Designing an antibody against an actinomycete acyl carrier protein

The target, an acyl carrier protein from Actinomycetes: MGLGVPSRDEVAQQFERLLSGAVGRDVVDRWAGRFFVEDVDVADPVVWRALGRLYGIDLLDGPGGEYLHGLDQVAEWLSELRAGDGRL

The starting antibody Fv: VH: QVQLVQSGAEVKKPGASVKVSCKASGYIFTRHDINWVRQATGQGLEWMGGMDPDDGSTGYAQKFQGRVTMTTNTAISTAYMELSSLRSEDTAVYYCVRVIGFYPFRTQLYIFHPWGQGTLVTVSS VL: QSVLTQPPSASGTPGQRVTISCSGSSSNIENYYISWYQQLPGTAPKLLIYSNDERPSGVPDRFSGSKSGTSASLAIGGLQSEDEADYYCAAWDSDLSGGGVFGGGTRLTVL

The site is largely helical. It includes a charged stretch (D29, R30, R34, E38), nonpolar side chains (F36, V37, W48), and loops carrying D39, V42, Y55, D58, L59, P63, L68 and H69. Target residues have no prefix, while H: and L: mark the antibody's heavy and light chains, each numbered sequentially.

All structures here are modeled, so every effect on binding is a prediction rather than a measurement. Each step edits the best design so far, called the current lead, and is compared with it.

Q: What does H:Q108E/L:Y50V do to the starting design?

A: It ranks worse, and both edits are dropped. Valine at framework position L:50 still rests against V37 but cannot make tyrosine's hydrogen bond to R34, and L:E54 also loses its salt bridge to R34. In CDR-H3, glutamate only grazes L59 and L68, much as glutamine did. The loosened hold on R34 may be the cost.

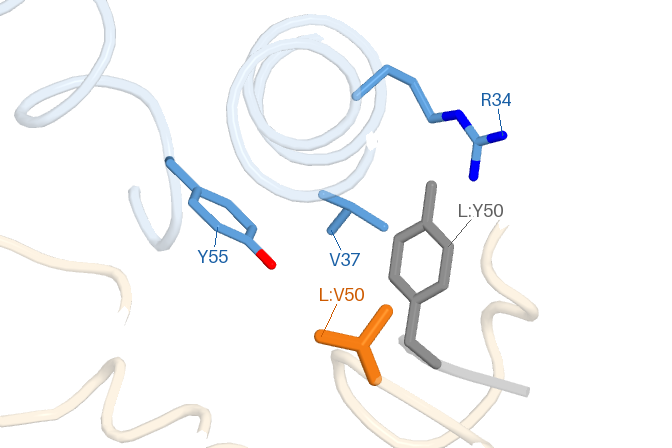
L:Y50V near R34, V37 and Y55, with the old side chain in gray, the new one in orange and target residues in blue. Here and below, any dashes link polar atoms that lie close in one sampled model; a bond that most other predictions lack is treated as absent in the text.

Q: How does H:F105Y/L:N31I fare?

A: It outperforms the start in silico and becomes the current lead. In CDR-H3, H:F105 had no lasting contact, whereas tyrosine hydrogen-bonds to the R53 backbone and lies against R53, Y55, G56, L59, L68 and H69. Its hydroxyl plausibly anchors the ring, and neighboring H:P104 now meets R53, H69 and W77. In CDR-L1, L:I31 keeps asparagine's contact with P63 and adds G62, so either edit may contribute.

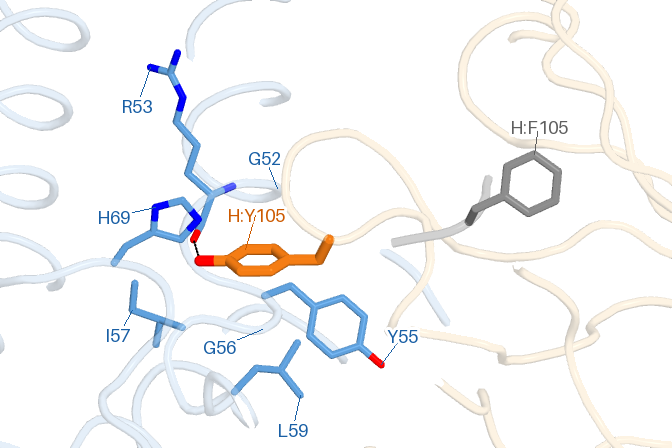
H:F105Y among G52, R53, Y55, G56, I57, L59 and H69, with the old binder laid onto the new pose.

Q: What happens with H:Y105V/L:P56E?

A: The pair comes out behind in the prediction and is set aside. Valine loses the R53 hydrogen bond and only brushes G52, Y55 and L68, while H:P104 slips off R53 and H69. In CDR-L2, L:P56 lightly touched R34, V37 and E38, and glutamate grazes only V37. Lost packing or added charge near the acidic E38 could be responsible.

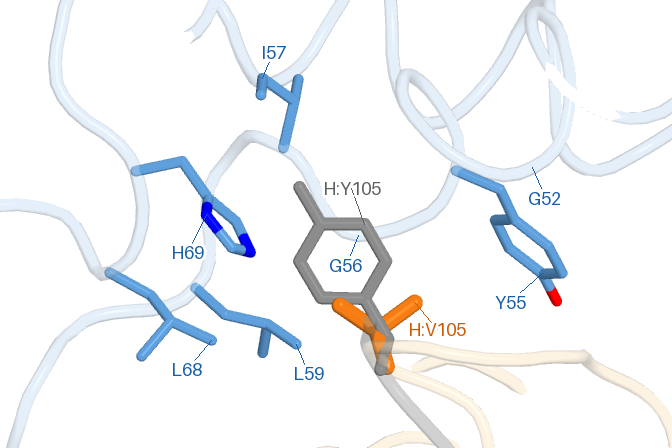
H:Y105V with G52, Y55, G56, I57, L59, L68 and H69.

Q: Where does H:F102Y/H:Y105L/L:D53Q rank?

A: About level with the current lead, which stays. Tyrosine at H:102 keeps F36 and G52, adds packing on W48 and R49, and hydrogen-bonds to R49. Leucine at H:105 retains only G56 and L68, and neutral L:Q53 gives up aspartate's salt bridge to R30. Gains and losses may cancel.

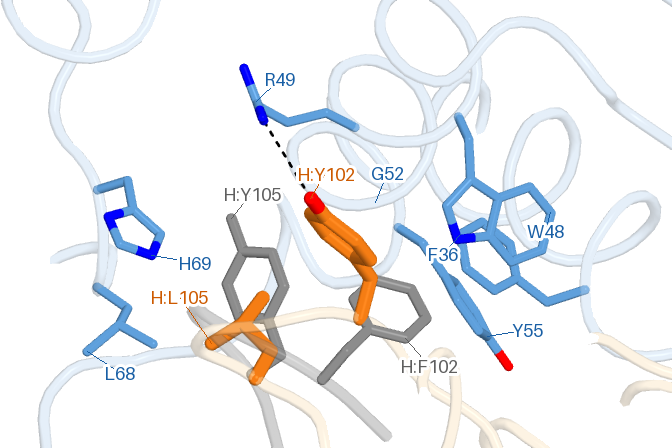
H:Y105L and H:F102Y with F36, W48, R49, G52, Y55, L68 and H69.

Q: What comes of H:Q108R/L:L96G?

A: This design ranks better, and both edits carry forward. Glutamine at H:108 lay against L59, and the longer arginine reaches L68 too. Position L:96, in CDR-L3, has no stable target contact either way. Arginine's reach may help, but the edits are not separated, and some contacts disappear, including the hydrogen bond from L:Y50 to R34.

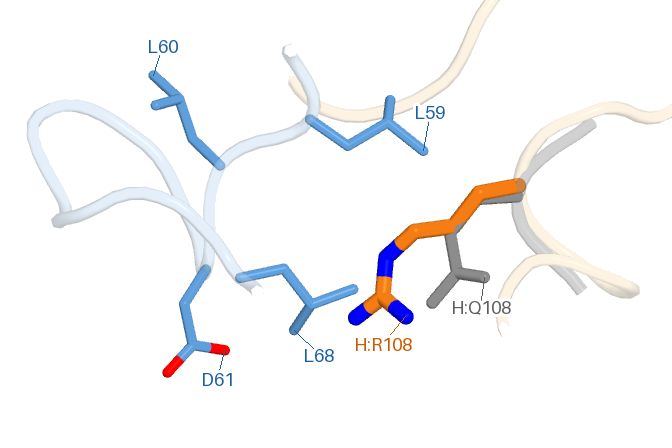
H:Q108R beside L59, L60, D61 and L68.

Q: Does L:Y33K/L:E54Q change the ranking?

A: It roughly ties, so neither edit is adopted here. In CDR-L1, lysine turns tyrosine's hydrogen bonds with D29 and D58 into salt bridges and still packs against L59. In CDR-L2, glutamine stays against R30 but forfeits glutamate's salt bridges to R30 and R34.

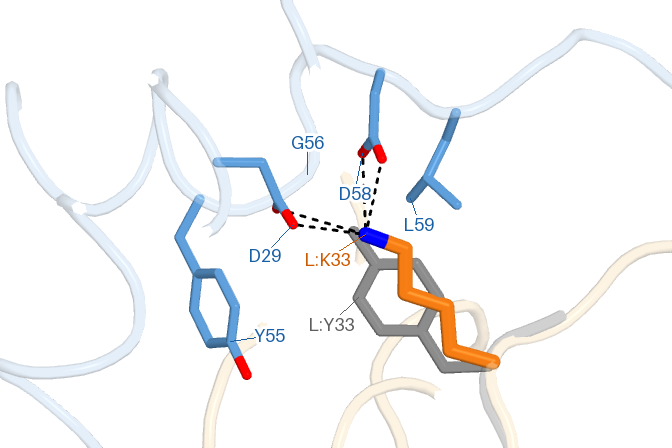
L:Y33K with D29, Y55, G56, D58 and L59.

Q: And L:Y33K/L:G98F?

A: The prediction is again about even, and the current lead holds. Lysine makes the same salt bridges, while L:98 stays clear of the target as glycine or phenylalanine. L:E54 is intact this time, which suggests that lysine alone offers little over a tyrosine already bonded to those aspartates.

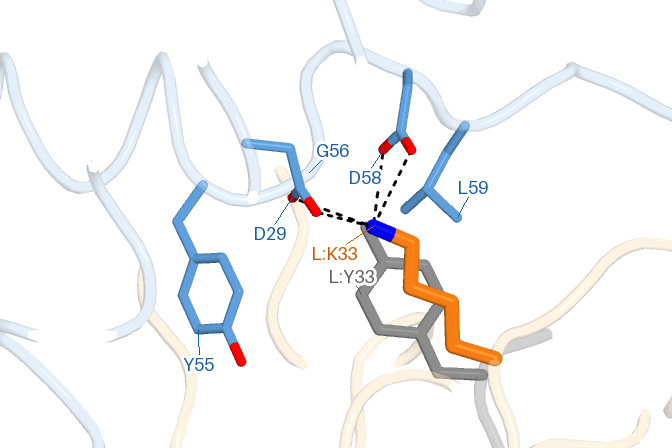
L:Y33K facing D29 and D58, with Y55, G56 and L59 nearby.

Q: What is the effect of H:R31K/L:S57D?

A: It underperforms by a wide margin in silico and is discarded. In CDR-H1, lysine keeps arginine's packing on W48 but loses its hydrogen bond to the V42 backbone. In CDR-L2, aspartate preserves the backbone hydrogen bond to E38 but replaces serine's side-chain bond with a negative charge beside that glutamate. Both the missing bonds and repulsion are plausible causes.

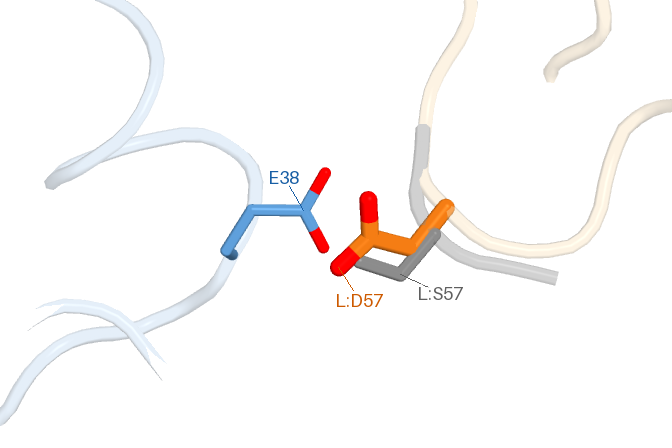
L:S57D next to E38.

Q: How does H:P104S/H:L109Q/L:D53N compare?

A: It ranks worse, leaving the current lead in place. Serine loses proline's contact with H69, glutamine meets Y55 as leucine did, and asparagine gives up the R30 salt bridge. H:Y105 also lets go of R53, and H:F102 of F36. Proline's rigid ring may help hold CDR-H3 in shape, though this step cannot single it out.

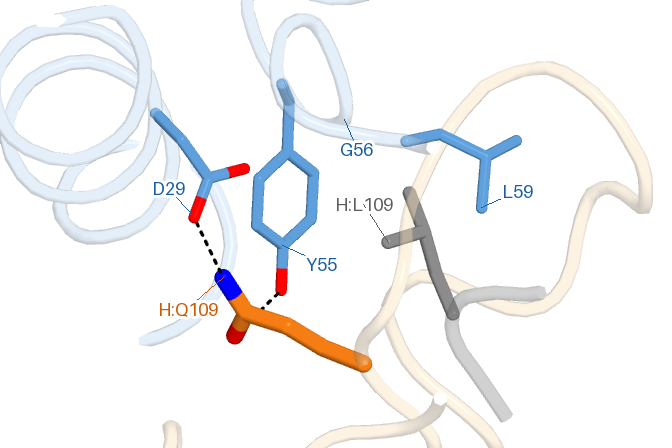
H:L109Q with D29, Y55, G56 and L59.

Q: What about H:R31L/H:P104I?

A: It comes out far behind in the prediction and is not kept. Leucine covers W48 but has no side-chain donor for the V42 backbone. Isoleucine loses H69, and H:Y105 detaches from R53 and Y55, despite new packing elsewhere on P45, F36 and Y55. Both designs that replace H:R31 fall sharply, and both that replace H:P104 disturb H:Y105, suggesting that each residue matters.

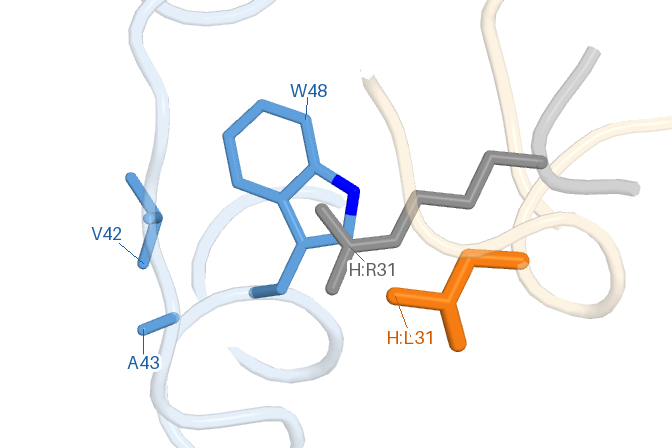
H:R31L near V42, A43 and W48.

Q: What does H:F102D/H:Y105N bring?

A: Little change in rank, and the current lead remains. Aspartate abandons phenylalanine's packing on F36, G52 and Y55. Asparagine loses the R53 hydrogen bond and merely skims L68 and H69. The contacts do not explain the tie, which cautions against treating either ring as indispensable.

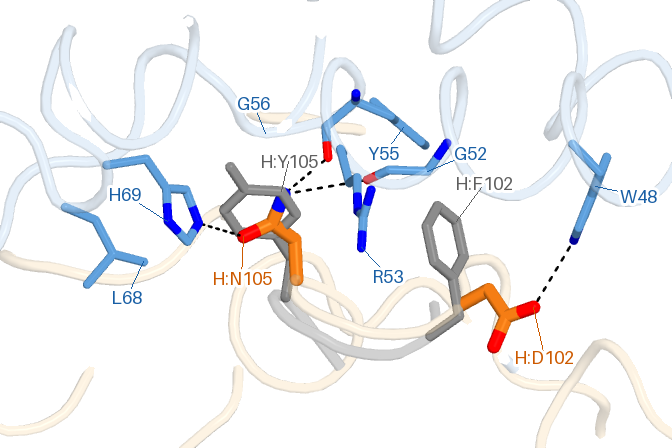
H:Y105N and H:F102D with W48, G52, R53, Y55, G56, L68 and H69.

Q: How does L:Y50R/L:E54Y turn out?

A: It ranks far worse and is dropped. The model cannot place this antibody reliably, so its new contacts are unknown. Previously L:Y50 sat against V37, and L:E54 paired with R30 and R34. Adding a positive charge while removing a negative one near those arginines is a likely mismatch.

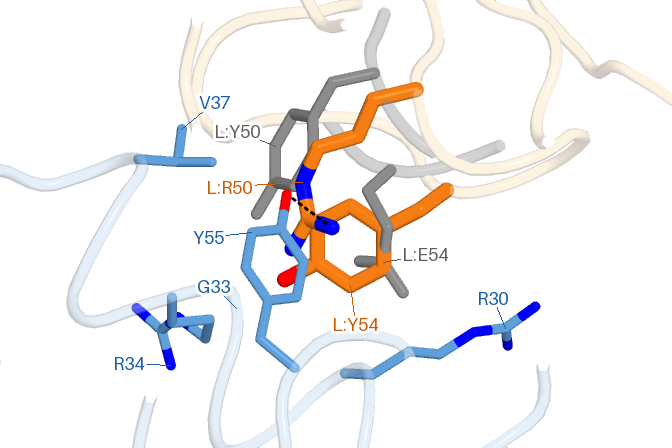
L:Y50R and L:E54Y with R30, G33, R34, V37 and Y55.

Q: What follows from H:Y27D/L:Y33E?

A: It underperforms badly in silico, with no dependable binding geometry, and is rejected. H:Y27, in CDR-H1, had grazed D39, while L:Y33 hydrogen-bonded to D29 and D58. Each edit puts an acid where the target is already acidic, so repulsion is a reasonable inference.

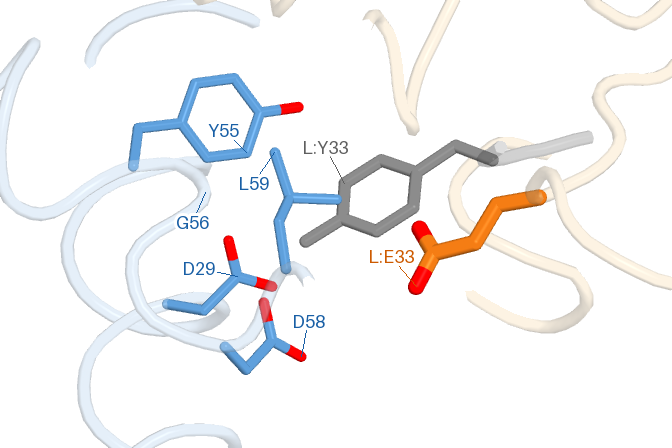
L:Y33E with D29, Y55, G56, D58 and L59.

Q: Where does L:Y32L/L:Y33K/L:E54Q land?

A: It comes out ahead in the prediction and becomes the current lead. Lysine again bridges D29 and D58, and glutamine rests on R30 without its predecessor's salt bridges. Those two edits tied on their own, which points to L:Y32L as the difference in this combination. Neither tyrosine nor leucine there holds the target, so any benefit is probably indirect, perhaps through the shape of CDR-L1.

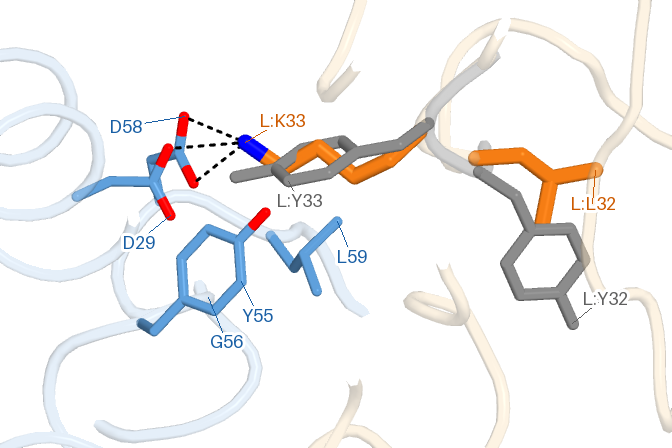
L:Y33K and L:Y32L with D29, Y55, G56, D58 and L59.

Q: What does H:T107N/H:L109I do?

A: It ranks better, and both edits are kept. Leucine at H:109 lay against Y55, and isoleucine contacts L59 as well, so its branching may suit this nonpolar patch. H:107 makes no lasting contact before or after, and H:R31 gains a hydrogen bond to the A43 backbone. The credit cannot be divided between the edits.

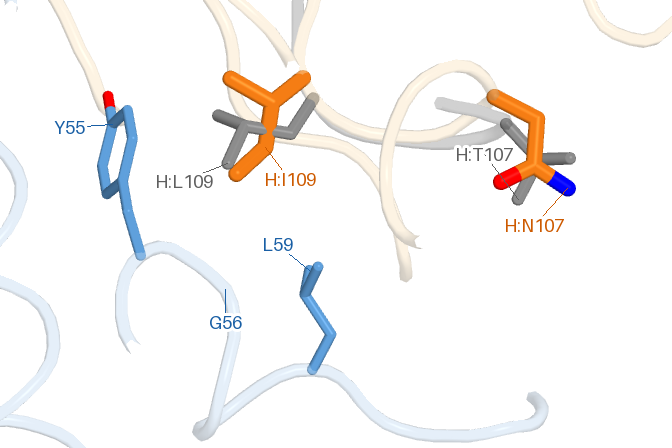
H:L109I and H:T107N near Y55, G56 and L59.

This is the best design overall. It ranks far better than the start, has a confidently predicted interface, and carries H:F105Y/H:T107N/H:Q108R/H:L109I and L:N31I/L:Y32L/L:Y33K/L:L96G/L:E54Q.

Its sequence: VH: QVQLVQSGAEVKKPGASVKVSCKASGYIFTRHDINWVRQATGQGLEWMGGMDPDDGSTGYAQKFQGRVTMTTNTAISTAYMELSSLRSEDTAVYYCVRVIGFYPYRNRIYIFHPWGQGTLVTVSS VL: QSVLTQPPSASGTPGQRVTISCSGSSSNIEILKISWYQQLPGTAPKLLIYSNDQRPSGVPDRFSGSKSGTSASLAIGGLQSEDEADYYCAAWDSDGSGGGVFGGGTRLTVL

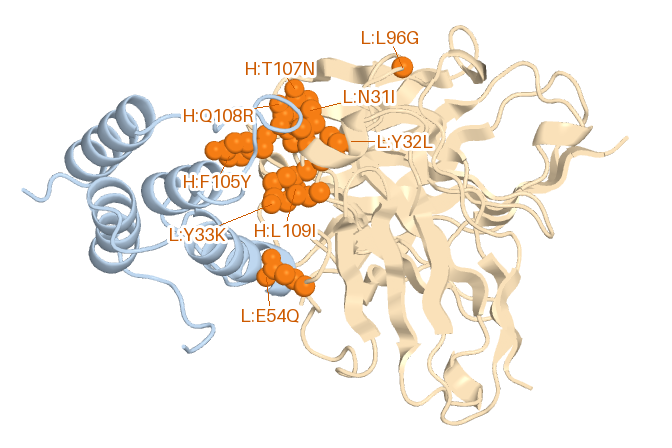
The whole final complex, with the target in pale blue, the binder in pale orange and side chains that differ from the start as orange spheres.

What this target wants, as far as the predictions go, is a close-packed CDR-H3 flanked by well-matched polar contacts. They favor proline at H:104 against H69 and W77, tyrosine at H:105 reaching the R53 backbone, and arginine at H:108 and isoleucine at H:109 around L59. H:I100 and H:F102 cover F36, though designs with other residues at H:102 and H:105 can tie.

Around that core, the favored designs keep arginine at H:31 for W48 and the V42 backbone, H:R98 opposite D39, and serine at L:57 for E38. They have lysine or tyrosine at L:33 for D29 and D58, isoleucine at L:31 on G62 and P63, and tyrosine at L:50 on V37. Leucine at L:32 appears helpful without direct contact.

Since the edits came in groups, the warnings are inferences too: avoid acids facing D29, D58, E38 or D39, extra positive charge near R30 and R34, and replacing H:R31 or H:P104.